The target was a helix-turn-helix transcriptional regulator from Streptomyces, possibly a single domain of the full protein. The site of interest was a largely helical surface with some adjoining loop.

Target sequence: MTAPVQVGLPQTSGGPAPTLTERELNVLQRVANGASYVMLAAEWHIAEVTVRGYGLRVMRKLGASSITHAVLLACHAGILDGRPRRHGDHAGYAAHMYRGEEPCDACHAGELEYRAGLRARNAMKAHAA

Starting design, a 63-residue minibinder: PKLSDKEQDELYDEMNKVVNKFKKNGVSKDDVKKVADTFMQLMEKEVSPDVIKRFLKRAKALL

The two are predicted to dock like this:
């Protein structure tokens, strides 16, 4: 007999509002249009590892596993041009935050579902270990 | 445990210094890339700044 362990839901915190900085958005936009980190570093006169750092922060803020995945998520959420806006998922939530908007009900629910999925995946990894 | 944006920027500055020192000492581009890739893996894992700084110090000592 296994009782579910109720883990306390994350409280309201100052940390989880994923807003891209202007430089982070620029990296995302340029990569979506075919730029490499080396090209951006040269263009902006900064170190390549610094550009890679912007990319890592973009991936974390969008919940992406790669910069390419981040581009896809951003296009679906309407953060990048030319795509219908998505609602009801983590990327849609992030798009609201990027624009300084309150998330709609669907995006709020989708973000909660996304966070629950992360907890379930982490629990499975802990169990398998 | 997450690194703040400021802590991340400081570590990137230190990594840039390592890259410049390696280039100045004639280290190959491939070896610089290997060190940079390891650095990025550590940043991705969000290990403590002290661990990452120790890695960078060891990398410089290989010169």
């Amino acid at each position: 007999m296994t009782a579910p362990v109720q883990v306390g839901l994350p409280q309201t915190s100052g940390g989880p509002a994923p807003t891209l900085t202007e430089r982070e958005l620029n990296v995302l936009q340029r990569v979506a249009n075919g730029a490499s980190y080396v090209m951006l570093a040269a263009e902006w006169h900064i170190a390549e590892v610094t550009v890679r750092g912007y990319g890592l922060r973009v991936m974390r803020k969008l919940g992406a596993s790669s910069i390419t995945h981040a581009v896809l998520l951003a296009c679906h959420a309407g953060i990048l041009d030319g795509r219908p806006r998505r609602h009801g998922d983590h990327a849609g939530y992030a798009a609201h935050m990027y624009r300084g908007e309150e998330p709609c009900d669907a995006c709020h629910a989708g973000e909660l579902e996304y966070r629950a999925g992360l907890r379930a995946r982490n629990a499975m990894k802990a169990h398998a270990a | 445990p997450k690194l703040s944006d400021k802590e991340q920027d400081e570590l990137y500055d230190e990594m840039n210094k390592v890259v410049n020192k390696f280039k100045k000492n004639g280290v190959s581009k491939d070896d610089v890339k290997k060190v940079a890739d390891t650095f990025m893996q550590l940043m991705e894992k969000e290990v403590s700044p002290d661990v990452i700084k120790r890695f960078l110090k060891r990398a410089k000592a290989l010169l």

On the target, the site took in R23 and E24, a helical stretch from V49 to K61, and loop residues including T21 and A47. All structures and binding outcomes here were predicted from models of the complex, and none was measured. Each variant was made from and compared with the reference, the best design up to that point. The first reference was the starting design, which had no reliably modelled position on the target.

## Variant 1: K2N

Tested K2N. Predicted verdict: neutral. The edit replaced a positive side chain with a neutral amide in the binder's N-terminal loop. N2 made no lasting contact with the target, and the starting design remained the reference.

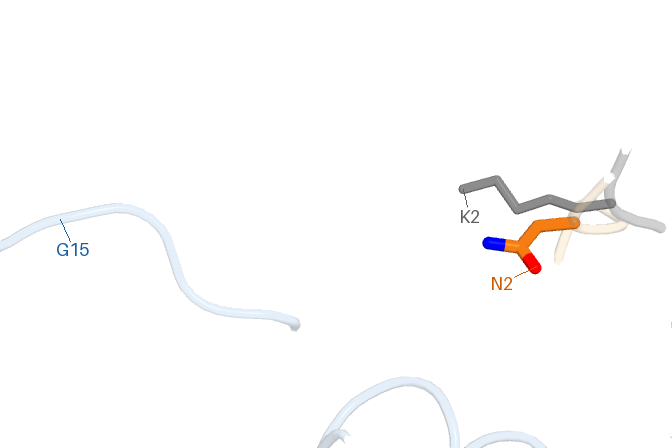
K2N near target G15, with the old side chain in gray, the new one in orange and target residues in blue, as in all the close-ups. Dashes in these pictures mark polar contacts in a single prediction; a bond that most other predictions lack is treated as absent in the text.

## Variant 2: Q8R/E46K

The predicted outcome for Q8R/E46K, compared with the reference, was a loss. Both edits made the binder more positive, one in helix 1 and one in the loop after helix 2. That may have suited an arginine-rich site poorly, but neither design had a dependable pose in which to check. The edits were dropped.

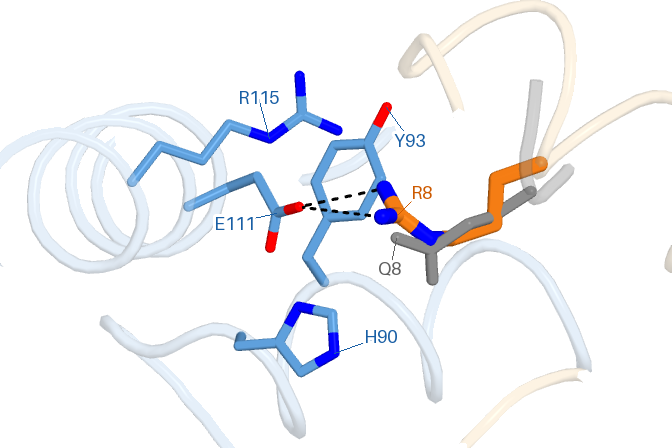
Q8R with target H90, Y93, E111 and R115, the old binder laid onto the new pose.

## Variant 3: A36E

A36E produced no real change in predicted binding. The new glutamate, in binder helix 2, only grazed target V49. Its charge found no steady partner, and the edit was not kept.

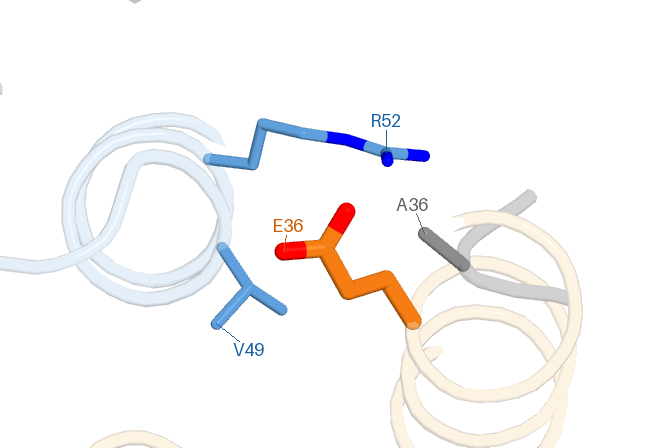
A36E with target V49 and R52.

## Variant 4: Y12I

With Y12I in place, the target was predicted to be engaged better than by the reference. Where the tyrosine design had lacked a defined pose, I12 in binder helix 1 rested against target V49 and T50. A compact, branched hydrophobic side chain probably fitted this patch better than a large aromatic ring with a hydroxyl. This variant became the reference.

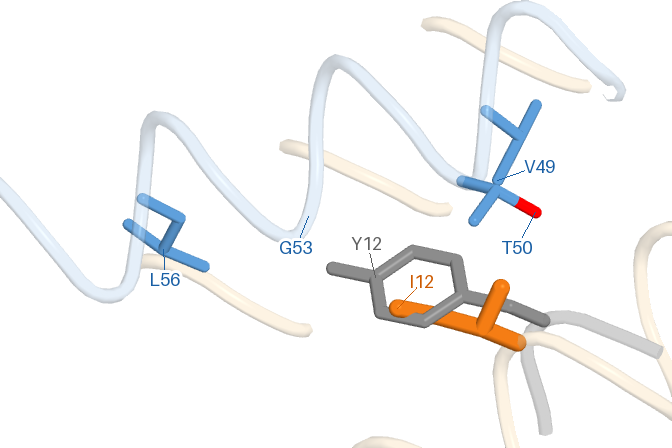
Y12I with target V49, T50, G53 and L56.

## Variant 5: D5R/E44N

Tested D5R/E44N. Predicted verdict: a large loss. In the reference, D5 in binder helix 1 lay against target R57 and formed a salt bridge with it, while E44 in helix 2 leaned on target L56. The variant could not be placed reliably. An arginine facing R57 would be expected to repel it, although the shorter, uncharged N44 may also have contributed. Neither edit was kept.

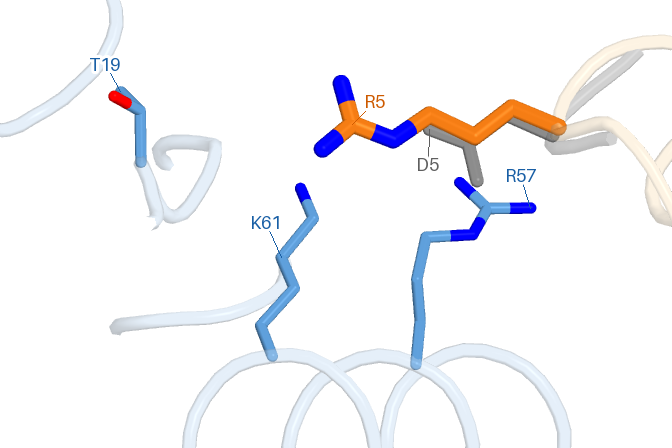
D5R with target T19, R57 and K61, the variant laid onto the reference pose.

## Variant 6: D5K/M43A

Against the reference, the computed outcome for D5K/M43A was a large loss. Lysine reversed the charge that had paired with target R57, and the model no longer settled on a pose. M43 in binder helix 2 had hydrogen-bonded to target R60 through its backbone. Alanine could in principle do the same, but might support the helix's packing less well. The two effects could not be separated, and both edits were discarded.

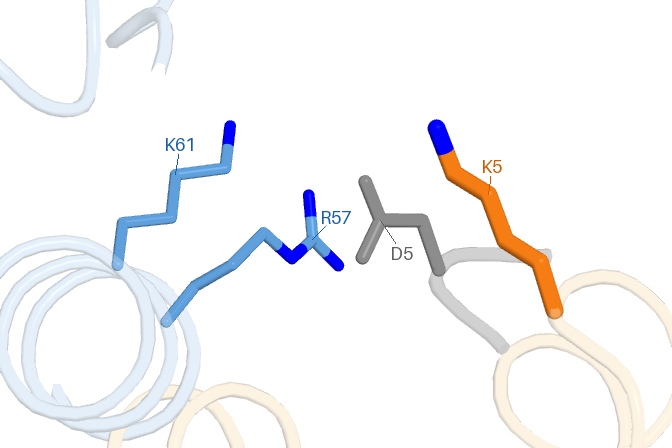
D5K with target R57 and K61, the variant laid onto the reference pose.

## Variant 7: M40L

The outcome of M40L was a loss of predicted binding. M40 in binder helix 2 had packed against target R52 and L56, and leucine kept these contacts while adding V49. Helix 1 also rearranged: binder N16 and V19 reached target A47, and Q8 moved against target R57. In exchange, Q8 lost its hydrogen bond to the target's G53 backbone, D5 its packing against R57, and I12 its contact with V49.

These trades did not clearly explain the loss. Flexible methionine may simply have followed the surface better than branched leucine, and M40 was retained.

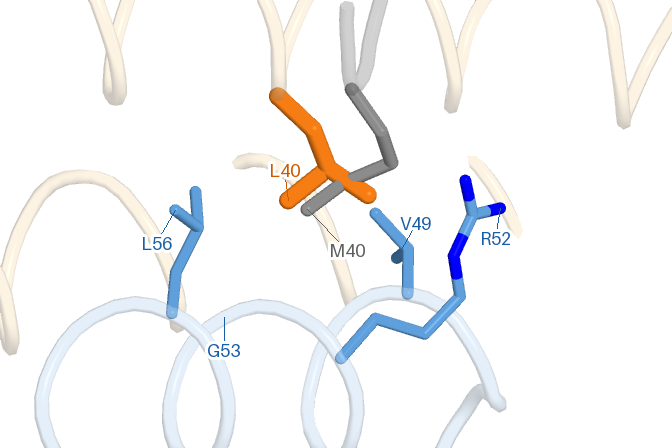
M40L with target V49, R52, G53 and L56.

## Variant 8: Q8G

With Q8G in place, modelled engagement of the target was far worse. Q8 in binder helix 1 had hydrogen-bonded to target R60 and to the backbone of target G53. Glycine has no side chain to do this and tends to loosen helices, and the variant had no trustworthy pose. This particular reference seemed to depend on the glutamine, so it stayed.

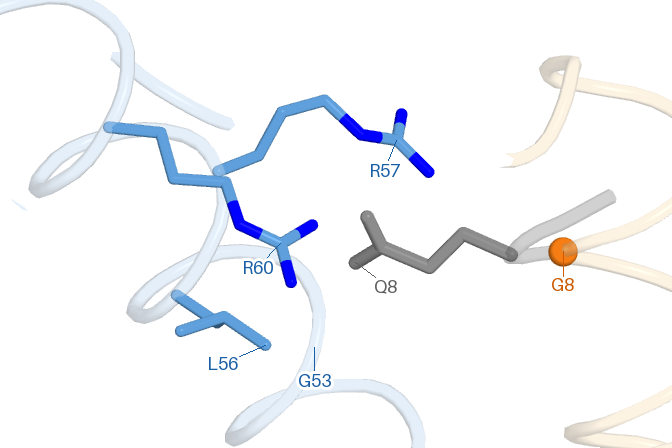
Q8G with target G53, L56, R57 and R60, the variant laid onto the reference pose.

## Variant 9: D5W/D9Y

Tested D5W/D9Y. Predicted verdict: a large loss. The two aspartates sat a turn apart in binder helix 1, each forming a salt bridge with target R57. With bulky, uncharged aromatics in their place, no dependable pose remained. Lost charge pairing, crowding or both could have been responsible, and the edits were dropped.

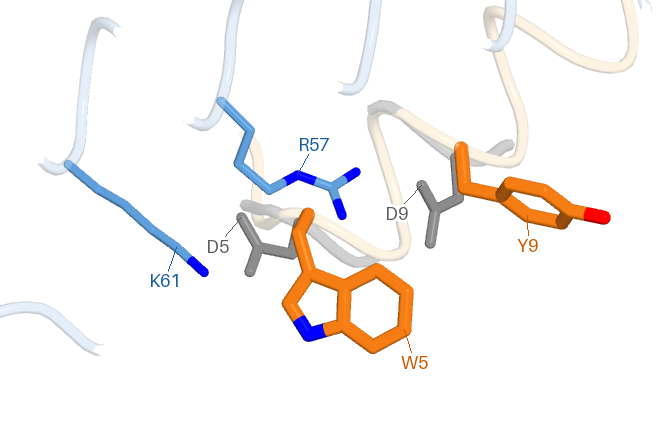
D5W/D9Y with target R57 and K61, the variant laid onto the reference pose.

## Variant 10: A36S/Q41R

The predicted outcome for A36S/Q41R, set against the reference, was a gain. Both edits lay in binder helix 2. A36 had only brushed target V49 and R52, whereas S36 sat firmly against V49. Position 41 had no steady target contact before or after. Serine was the more visible contributor, but neither edit was tried alone.

Elsewhere, binder N16 gained a hydrogen bond to the backbone of target A47, V19 packed against A47, and Q8 against target R57. Q8 released the target's G53 backbone, and I12 left V49. The same shifts had accompanied M40L, so they could not by themselves account for the gain. Both edits entered the reference.

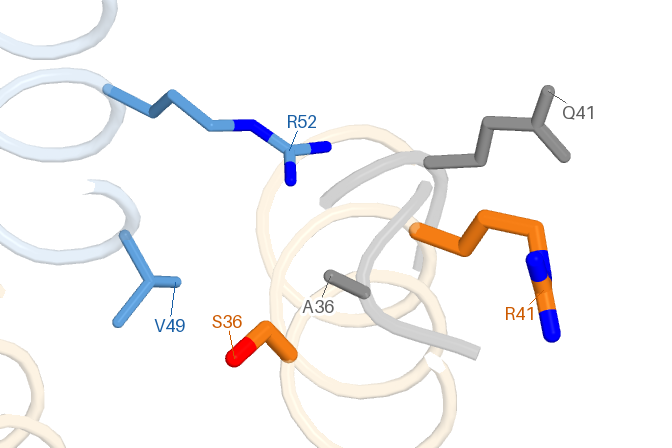
A36S/Q41R with target V49 and R52.

## Variant 11: Q8G/K34A

Q8G/K34A brought a large loss of predicted binding. Binder Q8 had been lying against target R57 and hydrogen-bonding to R60, while K34 in helix 2 had no lasting target contact. The variant could not be positioned with confidence. The result resembled that of Q8G alone, though an indirect effect of K34A was not excluded. Neither edit was kept.

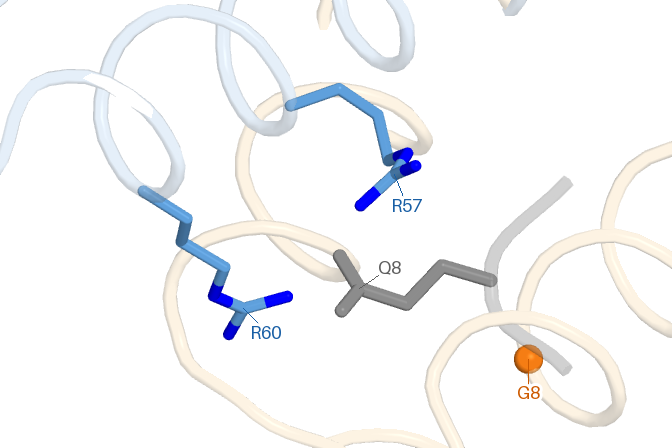
Q8G with target R57 and R60, the variant laid onto the reference pose.

## Variant 12: D9T/M43S

With D9T/M43S in place, the target was predicted to be engaged far less well. Binder D9 had formed a salt bridge with target R57, despite sitting near the like charge of target E24, and the M43 backbone had bonded to target R60. The variant had no reliable pose. Threonine removed the charge and serine removed hydrophobic bulk, and both favor helices less than methionine or alanine does. Either edit might have unsettled the interface, and both were dropped.

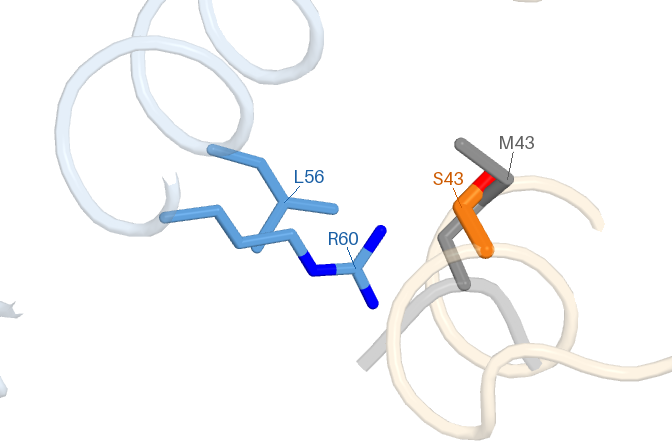
M43S with target L56 and R60.

## Variant 13: Q8G/D50E

Tested Q8G/D50E. Predicted verdict: a gain. Binder G8 gave up the glutamine's hydrogen bond to target R60 and only skimmed R57. Position 50, in helix 3, had no steady target contact with either acid. The binder's N-terminal end, however, drew in: the backbones of L3 and S4 hydrogen-bonded to target R57, and D5 packed against target T21. Binder D9 lost its salt bridge to R57.

Removing the glutamine may have left room for this arrangement, but Q8G had been strongly unfavorable in two other backgrounds. The contacts did not reveal how D50E might have changed that, so the gain belonged to the pair in this setting. Both edits were carried into the reference.

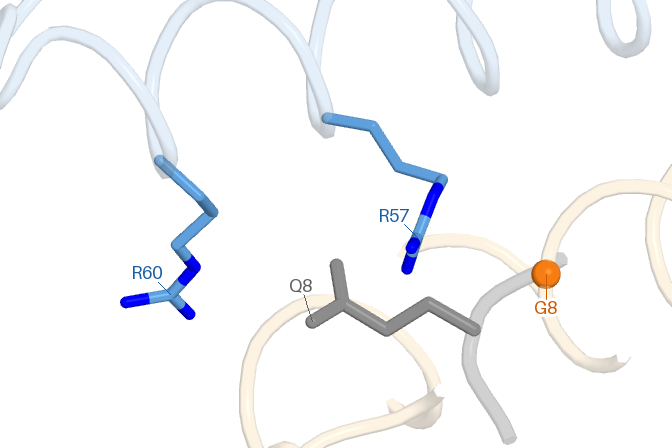
Q8G with target R57 and R60.

## Variant 14: D9L

Compared with the reference, the computed outcome for D9L was a large loss. Binder D9 now had no salt bridge and still sat near target E24, an apparently unfavorable pairing. Yet leucine made only glancing contact with target T21, E24, Y54 and R57. Binder I12 gained packing against R57, but the L3 and S4 backbone bonds to R57 disappeared, as did the contact between D5 and T21. A hydrophobic side chain in this polar corner probably disturbed the seating of the N-terminal end. D9 was retained.

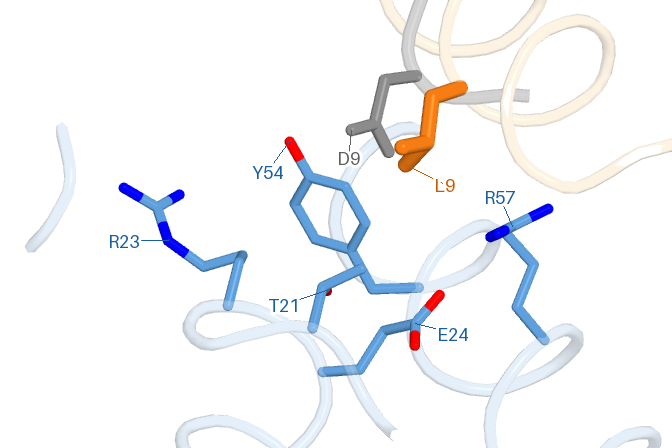
D9L with target T21, R23, E24, Y54 and R57.

## Variant 15: M15F/S36I

The outcome of M15F/S36I was a large drop in predicted binding. M15 in binder helix 1 and S36 in helix 2 had both rested against target V49. With a rigid ring at one position and a larger, branched side chain at the other, no dependable pose was found. The space around V49 was plausibly overfilled, though neither edit could be singled out. Both were discarded.

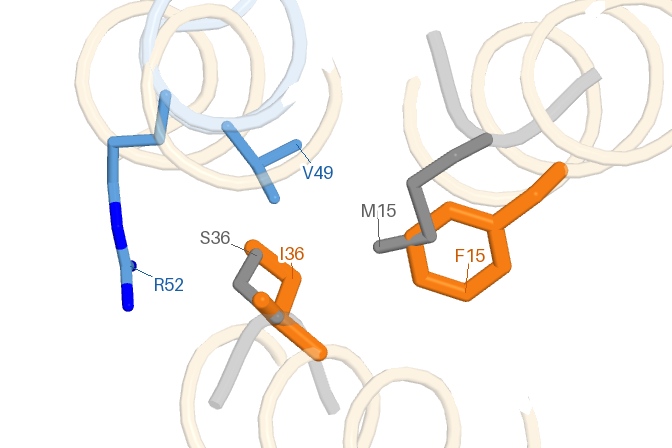
M15F/S36I with target V49 and R52, the variant laid onto the reference pose.

## Variant 16: L3S/N16Y

With L3S/N16Y in place, modelled engagement was far worse than for the reference. N16 in binder helix 1 had hydrogen-bonded to target T50 and the backbone of target A47, a close fit that a long tyrosine would be unlikely to reproduce. L3 had bonded to target R57 through its backbone, which serine retains but might position differently. The variant could not be placed reliably, and neither edit was kept.

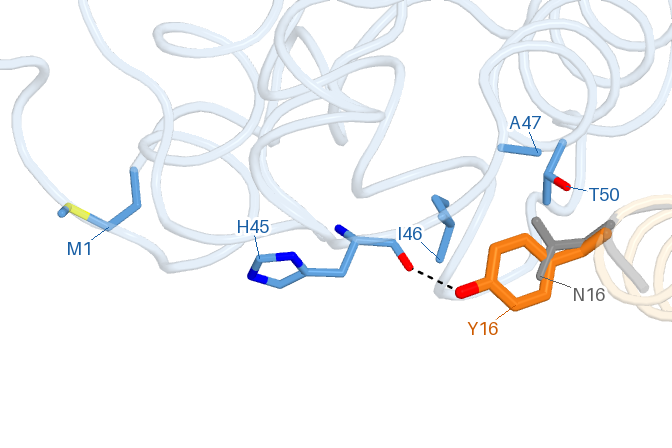
N16Y with target M1, H45, I46, A47 and T50.

## Variant 17: V19L/E44S

Tested V19L/E44S. Predicted verdict: a large loss. V19 in binder helix 1 had packed against target A47, while binder E44 lay against target L56 and bonded to R60 through its backbone. The variant had no settled pose. Leucine may have crowded A47, or serine may have been too short to cover L56, as asparagine might have been earlier. Both edits were dropped.

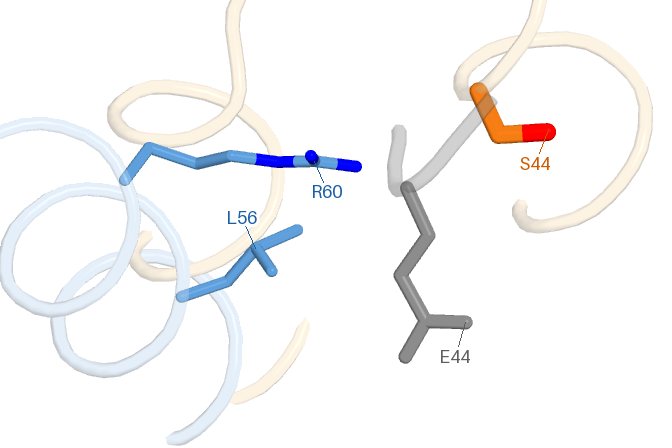
E44S with target L56 and R60, the variant laid onto the reference pose.

## The final design

The best design was variant 13, carrying Q8G/Y12I/A36S/Q41R/D50E. It had a confidently modelled interface and was predicted to bind far better than the start.

Final sequence: PKLSDKEGDELIDEMNKVVNKFKKNGVSKDDVKKVSDTFMRLMEKEVSPEVIKRFLKRAKALL

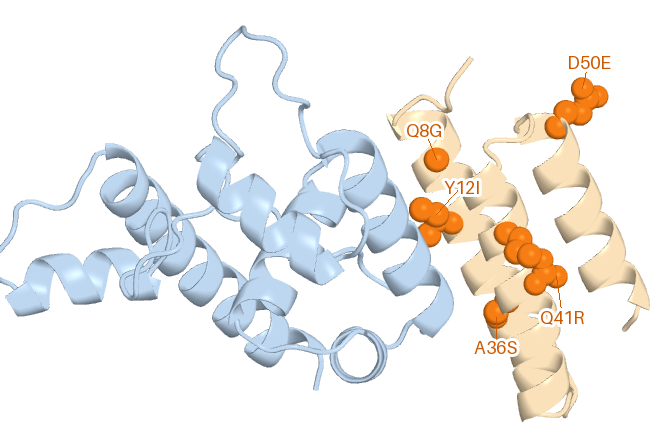
The whole final complex, with the target in pale blue, the binder in pale orange and side chains that differ from the start as orange spheres.

## What the target favored

The predictions favored a closely fitted, mostly hydrophobic center. Binder I12 covered target T50, G53 and Y54, and binder M40 spanned target V49, R52, G53 and L56. Single edits supported both choices: isoleucine over tyrosine at 12, and methionine over leucine at 40. Binder M15, F39 and the small S36 gathered around target V49. At target A47, binder V19 supplied compact packing and N16 a short amide that also hydrogen-bonded to target T50.

Around this center, the models favored acids facing the target's basic residues. Binder D5 paired with target R57 and K61, D13 with R23, D37 with R52, and E46 with R60, although D13 and D37 were never varied. Binder E44 lay against target L56. Backbone hydrogen bonds completed the interface, from binder L3 and S4 to target R57 and from E44 to target R60. Aspartate was preferred to leucine at binder position 9 even without a salt bridge.

The predictions argued against positive or aromatic residues at binder position 5, extra bulk at 15, 16, 19 and 36, and shorter side chains at 43 and 44, though all of this evidence came from paired edits. Glycine at position 8 was favored only alongside D50E, and otherwise the models preferred to keep the hydrogen-bonding glutamine.